A phenylalanine sits on a helix of the target, a DUF3037 domain-containing protein from Burkholderiales, offering an aromatic surface beside polar and charged loops. The binder facing it is a helical miniprotein of 91 residues.

Target sequence: MTALPESSLRYDYAIVRVVPRVERGEFMNVGVIVLCGPANFLACSFEYNRDRLRALDPQLDMDMLDNSLNAFRSACVKGDNSNSRSLRNVFDFLVATRSAVLQVSPVHSGFSRQIDTVVESLMARFVRLP

Starting binder: SLEEAFERLKGLVRGMFLSNRRGDDEAAREYTRRGIAQFKRVNREAVTREFREEHGREPTEEEFEEAARKKSSEILRRLMEVFSEVLEELQ

The two are predicted to dock like this:
Amino acid sequence: MTALPESSLRYDYAIVRVVPRVERGEFMNVGVIVLCGPANFLACSFEYNRDRLRALDPQLDMDMLDNSLNAFRSACVKGDNSNSRSLRNVFDFLVATRSAVLQVSPVHSGFSRQIDTVVESLMARFVRLP
Amino acid sequence: SLEEAFERLKGLVRGMFLSNRRGDDEAAREYTRRGIAQFKRVNREAVTREFREEHGREPTEEEFEEAARKKSSEILRRLMEVFSEVLEELQ
């Protein structure tokens, strides 16, 4: 098997979704979370259009949603500063975490030569409107 | 008790971080797996207890999911508190 290009790093990612009512099976992608252990990289980004969310569920508690996203964001910076391996553990907890409003997609993998561009690339592909 | 369940979660998170520090990847993965499972049990117990106190019976799965919806940001904040408390202890 030919090895991957030397500068290409494997990363894991998941899509973060708002699921206003689980029983209805409707959702909107609102963010991504990305881990690249070799680059000591764990990051997330969130973006949503309030009018689209209101159309999806007029009774959605937007303050609760924002609080949950802020908690998720805060978790992305919580690692053991003395050990970069802890970022994998934080990622694993975050993607396993369910709130009724926020769900996380299955974990997928990709490769990148510039890990600092991956969050924006995934946001453009999976979260922002075309 | 719920307090005991949180102390057990805290212990598993502690084991996870300590295993990472000593480079024991297999132990770290096992503590993480157990920690995630314990976190899910803590959350289910907390939601279920509140439902039982309010309604006098066990919730159905649908009732559990509805009740859990109201506690989502609290659950996430508590996880972050556990991480922060453990990391502070390990300084």

Every complex here is a computed model, and every outcome is a prediction drawn from those models, not a measurement. Each round mutates the template, the best design so far, and is compared with it.

Problem. Phe17, on the binder's first helix, rests against the target's Asp80 and Ser86. What does F17I do?

Solution. By the model, the mutant is far less likely to bind, and it has no reliable placement on the target. Isoleucine is hydrophobic too, but shorter and branched near the backbone, so it probably cannot replace the flat ring.

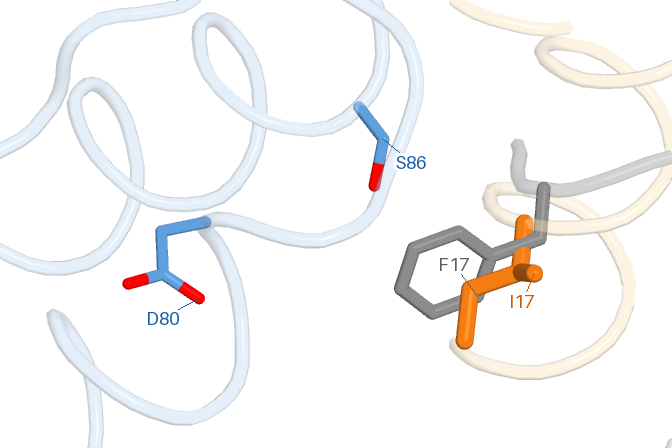
F17I near the target's Asp80 and Ser86, with the old side chain gray, the new one orange and target residues blue. Each close-up shows one of several predicted models, with close polar atoms joined by dashes; the description keeps to bonds found in a majority of the models.

Problem. The binder's Arg69, on the third helix, hydrogen-bonds to the backbone of target Pro20, touches Ala100 and lies near the like charge of target Arg21. How does R69K fare?

Solution. The predicted chance of binding is about the same, and the template stays. Lysine keeps the hydrogen bond and lies against target Ala100 and Val101, so either long, positive side chain seems to serve.

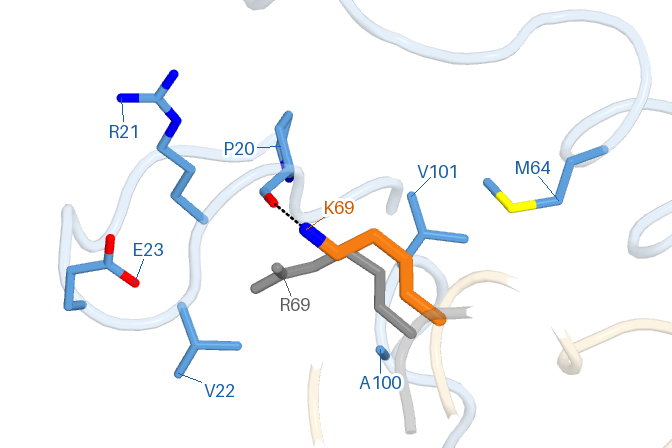
R69K with the target's Pro20, Arg21, Ala100 and Val101.

Problem. Ile36, on the binder's second helix, contacts the target's Asp92, Phe93 and Ala96. What follows from I36L?

Solution. The model finds this design less likely to bind. Leucine reaches only Phe93, while binder Thr32 loses that ring and binder Phe17 loses target Asp80. The two side chains are isomers, which points to shape as the cause.

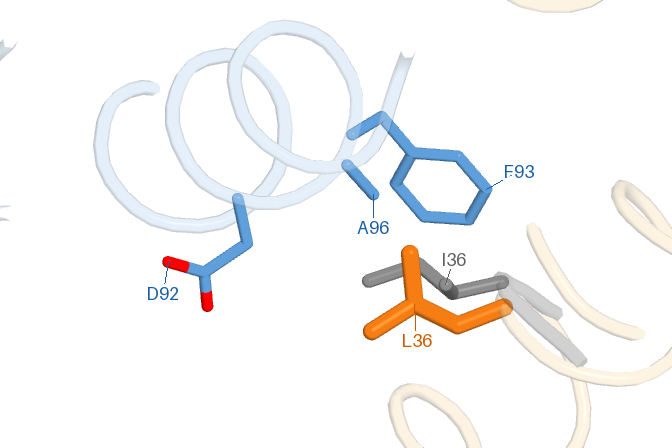
I36L with the target's Asp92, Phe93 and Ala96.

Problem. On the binder's first helix, Asn20 hydrogen-bonds to target Asn89 and, through its backbone, to Asn83, and touches Arg85. Binder Arg21 forms a salt bridge with target Asp80 and a hydrogen bond with Ser82. What happens when N20D and R21E are combined with I36V, at the contact with target Asp92, Phe93 and Ala96?

Solution. Binding becomes less likely, and the model yields no trustworthy complex. Glutamate could be repelled by Asp80, but the three mutations cannot be judged separately.

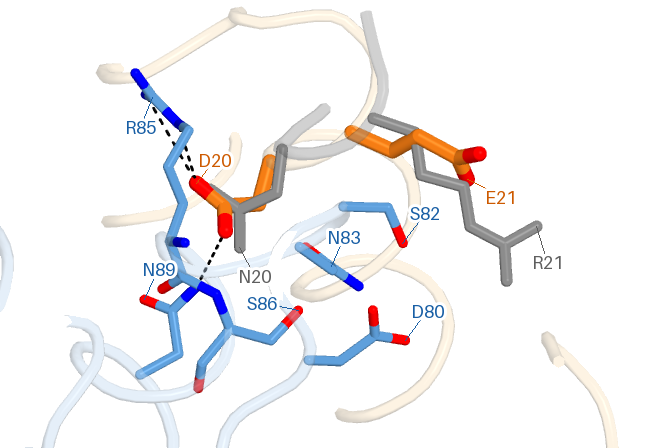
N20D and R21E with the target's Asp80, Ser82, Asn83, Arg85 and Asn89.

Problem. Val13, on the binder's first helix, only grazes target Phe93. Does V13A matter?

Solution. It does: the mutant is predicted to be less likely to bind. Alanine makes no lasting target contact, binder Met16 and Thr32 lose Phe93, and binder Leu76 loses target Thr97. Valine may brace the residues around the ring.

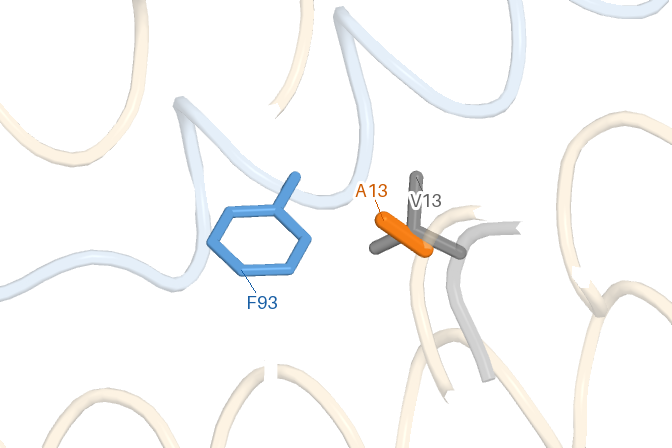
V13A beside the target's Phe93.

Problem. R21K alters the binder arginine that pairs with target Asp80 and hydrogen-bonds to Ser82. What is the result?

Solution. Lysine leaves the binder less likely to bind, by the model, with its position on the target uncertain. Charge alone appears insufficient. Arginine's longer reach and broad guanidinium group probably suit this loop better.

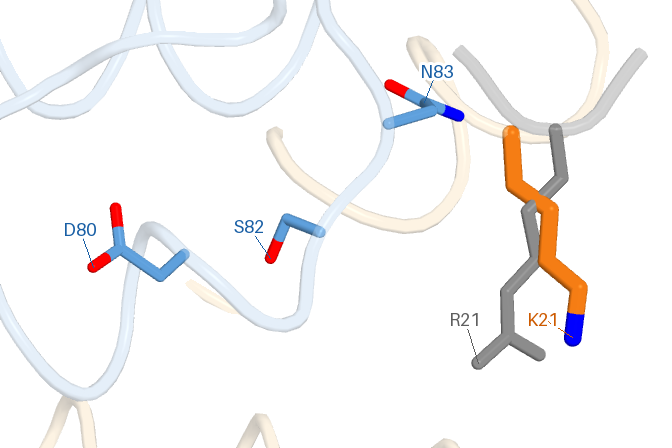
R21K with the target's Asp80, Ser82 and Asn83.

Problem. The binder's Asn20 sits among target Asn83, Arg85 and Asn89. How does N20L change the prediction?

Solution. The design is far less likely to bind, and no dependable arrangement emerges. A bulky nonpolar group plausibly crowds this polar spot, where it can offer no side-chain hydrogen bonds.

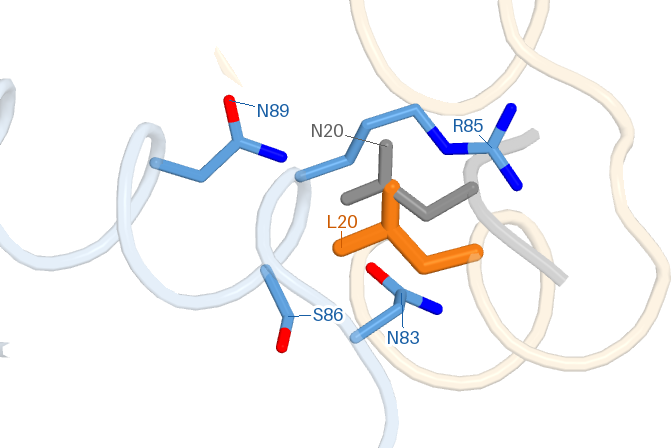
N20L with the target's Asn83, Arg85, Ser86 and Asn89.

Problem. Met80, on the binder's third helix, leans on target Ala75 and Lys78. What comes of M80A?

Solution. The model rates it far more likely to bind, and it becomes the template. Alanine sits against target Ser74 and Ala75. Elsewhere, binder Val13 gains packing with target Phe93, Asn20 with Ser86, and Thr32 with Asn89. Removing the long side chain may let the whole binder settle more snugly.

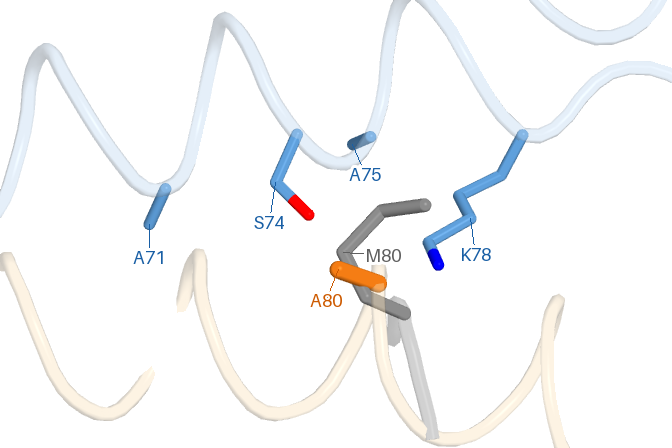
M80A with the target's Ala71, Ser74, Ala75 and Lys78.

Problem. Ser72, on the binder's third helix, hydrogen-bonds to target Ser68 and Ser99 and touches Val101. What does S72H bring?

Solution. Predicted binding is less likely. Histidine reaches target Leu102 but gives up serine's contacts. Binder Val13 and Asn20 lose their newly gained packing, and binder Leu76 loses target Ser99. In this template, the ring seems to shift the fit.

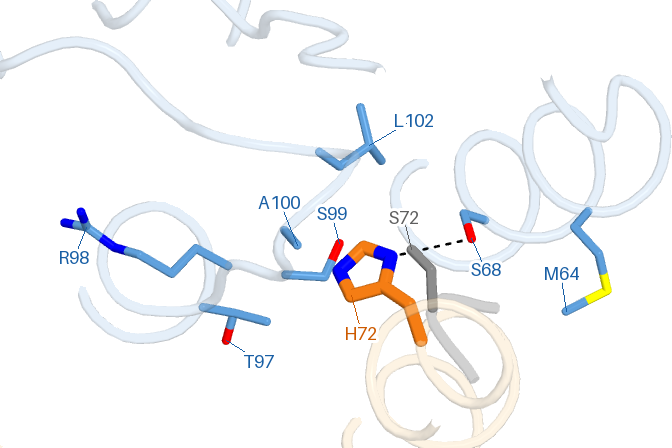
S72H with the target's Ser68, Ser99 and Leu102.

Problem. The binder's Phe83, also on the third helix, lies against target Val90 and Phe93. How does F83M compare?

Solution. This mutant is far less likely to bind, according to the model. Methionine retains Phe93 but loses Val90. A rigid ring probably spans this hydrophobic patch better than a thin, flexible chain.

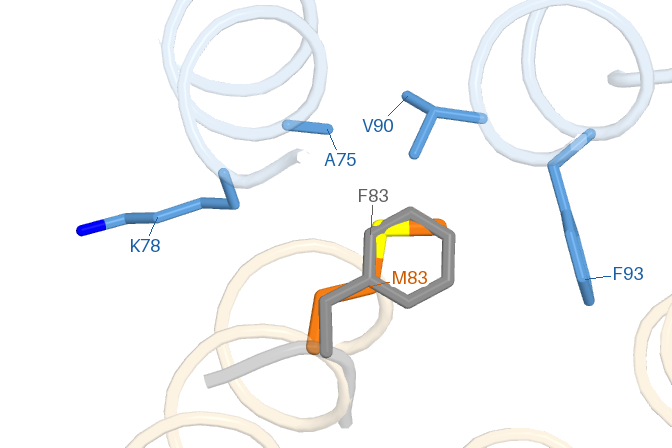
F83M with the target's Ala75, Val90 and Phe93.

Problem. Lys70, on the binder's third helix, just brushes target Met64. What is the effect of K70L?

Solution. The modelled outcome is a design less likely to bind. Leucine hardly meets Met64 either, while binder Leu76 loses target Ser99 and binder Ala80 loses Ser74. The contacts at position 70 do not explain this.

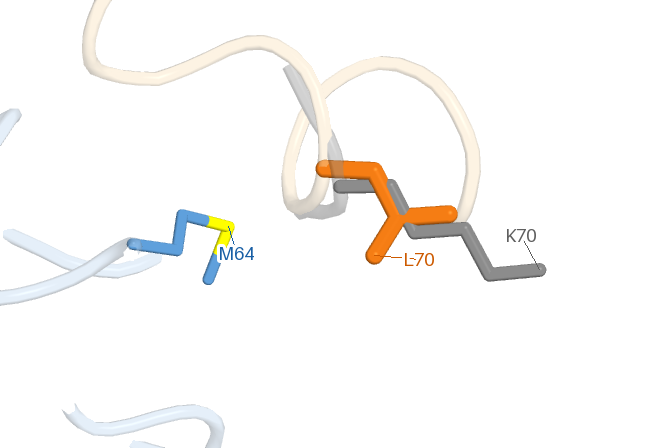
K70L near the target's Met64.

Problem. Binder Ile36 now contacts target Phe93 and Ala96, while binder Lys40, on the same helix, skims Ala96 and Lys70 skims Met64. What do I36Y, K40T and K70V do together?

Solution. They make the design far less likely to bind, by the model. Tyrosine hydrogen-bonds to the backbone of target Ala96 and Arg98 and touches Ala96 and Thr97, but leaves Phe93. Threonine has no steady contact, and valine remains marginal. Binder Val13 also loses target Phe93, Thr32 loses Asn89, and Ser72 its bond to Ser68. Tyrosine's bulk may disturb the seating, though its share is not isolated.

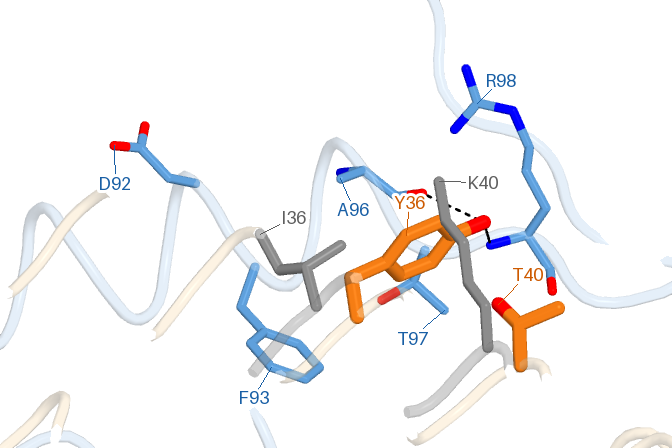
I36Y and K40T with the target's Phe93, Ala96, Thr97 and Arg98.

Problem. Asp25, on the binder's second helix, forms a salt bridge with target Arg85. What happens with D25N?

Solution. The model sees it as about equally likely to bind, so the template is unchanged. Asparagine hydrogen-bonds to the same arginine, suggesting that a neutral polar partner is enough.

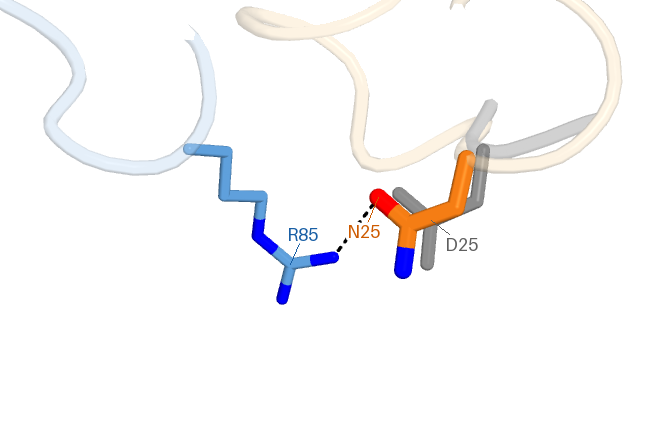
D25N with the target's Arg85.

Problem. Binder Lys40 and Arg77 make only glancing contact with target Ala96 and Ala71, respectively, while binder Ser72 engages target Ser68, Ser99 and Val101. How do K40E, S72H and R77E fare as a set?

Solution. The set is predicted to be more likely to bind and becomes the template. Histidine now hydrogen-bonds to target Ser68 and packs against Met64 and Val101. Binder Glu77 rests on target Ala71, and Glu40 stays peripheral. Binder Arg69 loses target Ala100, and Ala80 loses Ser74. Since S72H alone was unfavorable, one or both glutamates apparently matter, perhaps by complementing a site bordered by positive residues.

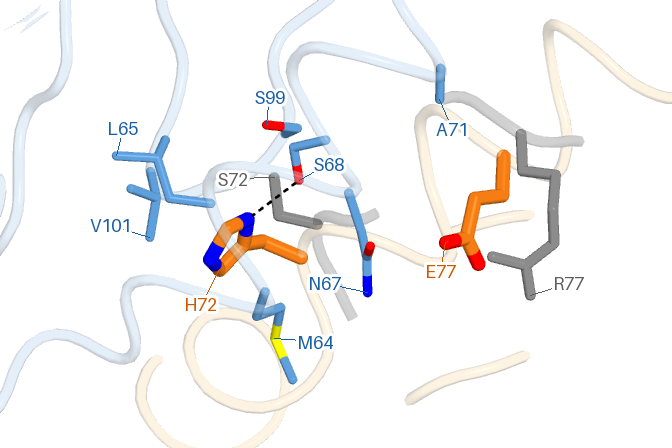
S72H and R77E with the target's Met64, Ser68, Ala71 and Val101.

Problem. Binder Asn20 touches target Arg85 and Ser86, hydrogen-bonds to Asn89, and bonds through its backbone to Asn83. What does N20G do?

Solution. Glycine makes the design more likely to bind, by the model, and is carried forward. Only the backbone bond to Asn83 remains. Space may be tight here: asparagine could partly offset its bulk with a hydrogen bond, leucine cannot, and glycine avoids the crowding.

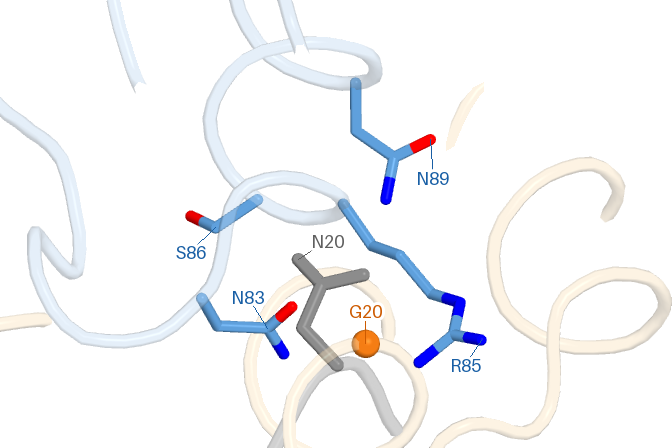
N20G with the target's Asn83, Arg85, Ser86 and Asn89.

Problem. The binder's Ile36 still rests on target Phe93 and Ala96. What is the outcome of I36W?

Solution. Binding is far less likely in the model. Tryptophan keeps both partners, adds Thr97 and hydrogen-bonds to the Phe93 backbone. On the third helix, binder His72 gains target Ser99 and Leu102, Leu76 loses Ser99, and Ala80 trades Ala71 for Ser74. Despite the added contacts, the large ring probably distorts a fit suited to isoleucine's shape.

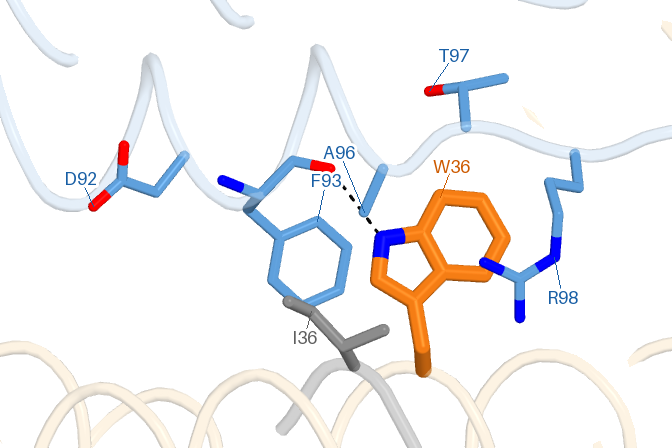
I36W with the target's Phe93, Ala96 and Thr97.

Problem. Binder Gly20 bonds to target Asn83, binder Arg21 pairs with Asp80, and binder Phe83 contacts Ala75, Val90 and Phe93. What follows from G20L, R21N and F83Y?

Solution. The triple mutant is far less likely to bind, and the model cannot place it with confidence. Leucine at 20 was already unfavorable alone, asparagine cannot form a salt bridge, and tyrosine brings a hydroxyl to a nonpolar patch. Any of these could contribute.

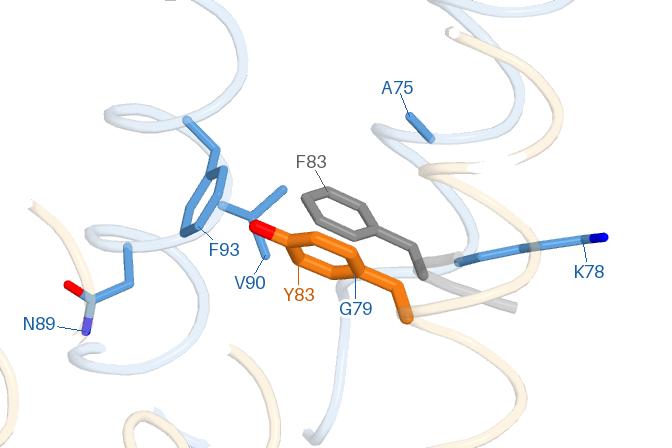
F83Y with the target's Ala75, Val90 and Phe93.

Problem. Leu87, late in the binder's third helix, lies against target Lys78. How does L87A fare?

Solution. The predicted likelihood of binding is essentially unchanged, and the template stays. Alanine scarcely reaches Lys78. Binder Phe17 trades target Val90 for Gly79, binder Arg21 gains a hydrogen bond to Ser82, and Ala80 gains Ser74. These shifts may offset the lost packing.

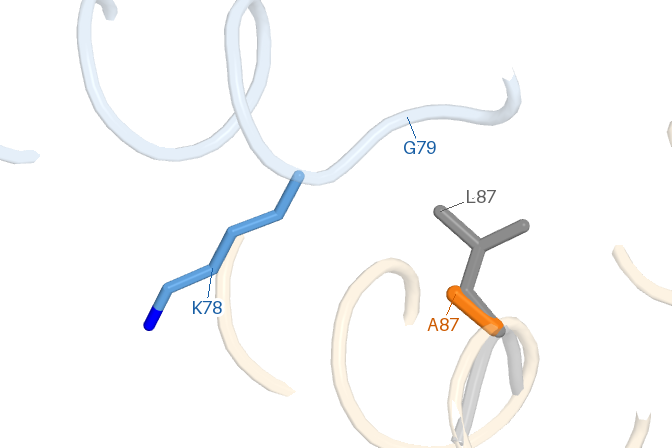
L87A with the target's Lys78 and Gly79.

Problem. Binder Lys70 remains at the fringe of target Met64. What does K70Y do?

Solution. By the model, the mutant is less likely to bind. Tyrosine also only brushes Met64. Binder Arg69 gains a bond to the target's Pro20 backbone and a salt bridge with Asp57, and His72 gains packing on Ser99, while Ala80 loses Ala71. These contacts give no clear reason for the decline.

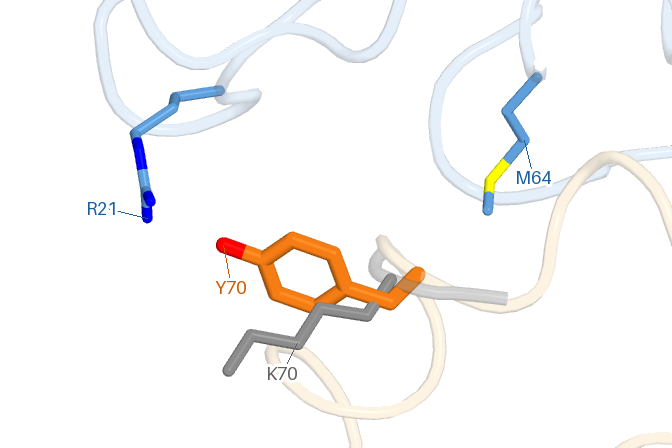
K70Y with the target's Arg21 and Met64.

The best design is the template from round 15, carrying N20G, K40E, S72H, R77E and M80A. It is predicted to be far more likely to bind than the starting binder, and its interface is modelled with confidence.

Final binder: SLEEAFERLKGLVRGMFLSGRRGDDEAAREYTRRGIAQFERVNREAVTREFREEHGREPTEEEFEEAARKKHSEILERLAEVFSEVLEELQ

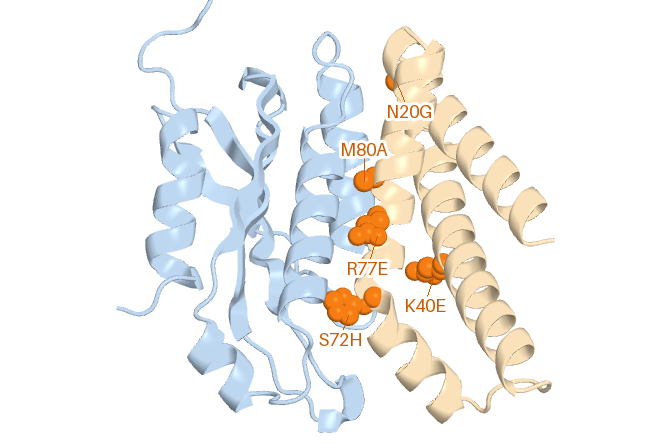
The final complex, with the target pale blue, the binder pale orange and side chains that differ from the start as orange spheres.

The predictions favor a closely fitted hydrophobic center around the target's Phe93, Val90 and Ala96. On the binder, that means phenylalanine at 17 and 83, isoleucine at 36 and valine at 13, with Thr32, Phe39 and Leu79 also meeting Phe93. They favor little or no side chain where the surfaces seem closest: alanine at binder position 80, facing the target helix that carries Ala71, and glycine at 20, whose backbone bonds to target Asn83.

Around that center, the model prefers arginine at binder position 21 to pair with target Asp80, and lysine at 70. Binder His72, against target Met64 and Ser68, is favored in combination with Glu40 and Glu77, but not alone. The binder has more freedom at 25 (aspartate or asparagine), 69 (arginine or lysine) and 87 (leucine or alanine). The predictions argue against leucine at 20, a long side chain at 80, leucine or large rings at 36, hydrophobic replacements at 70, and giving up the ring at 17 or 83.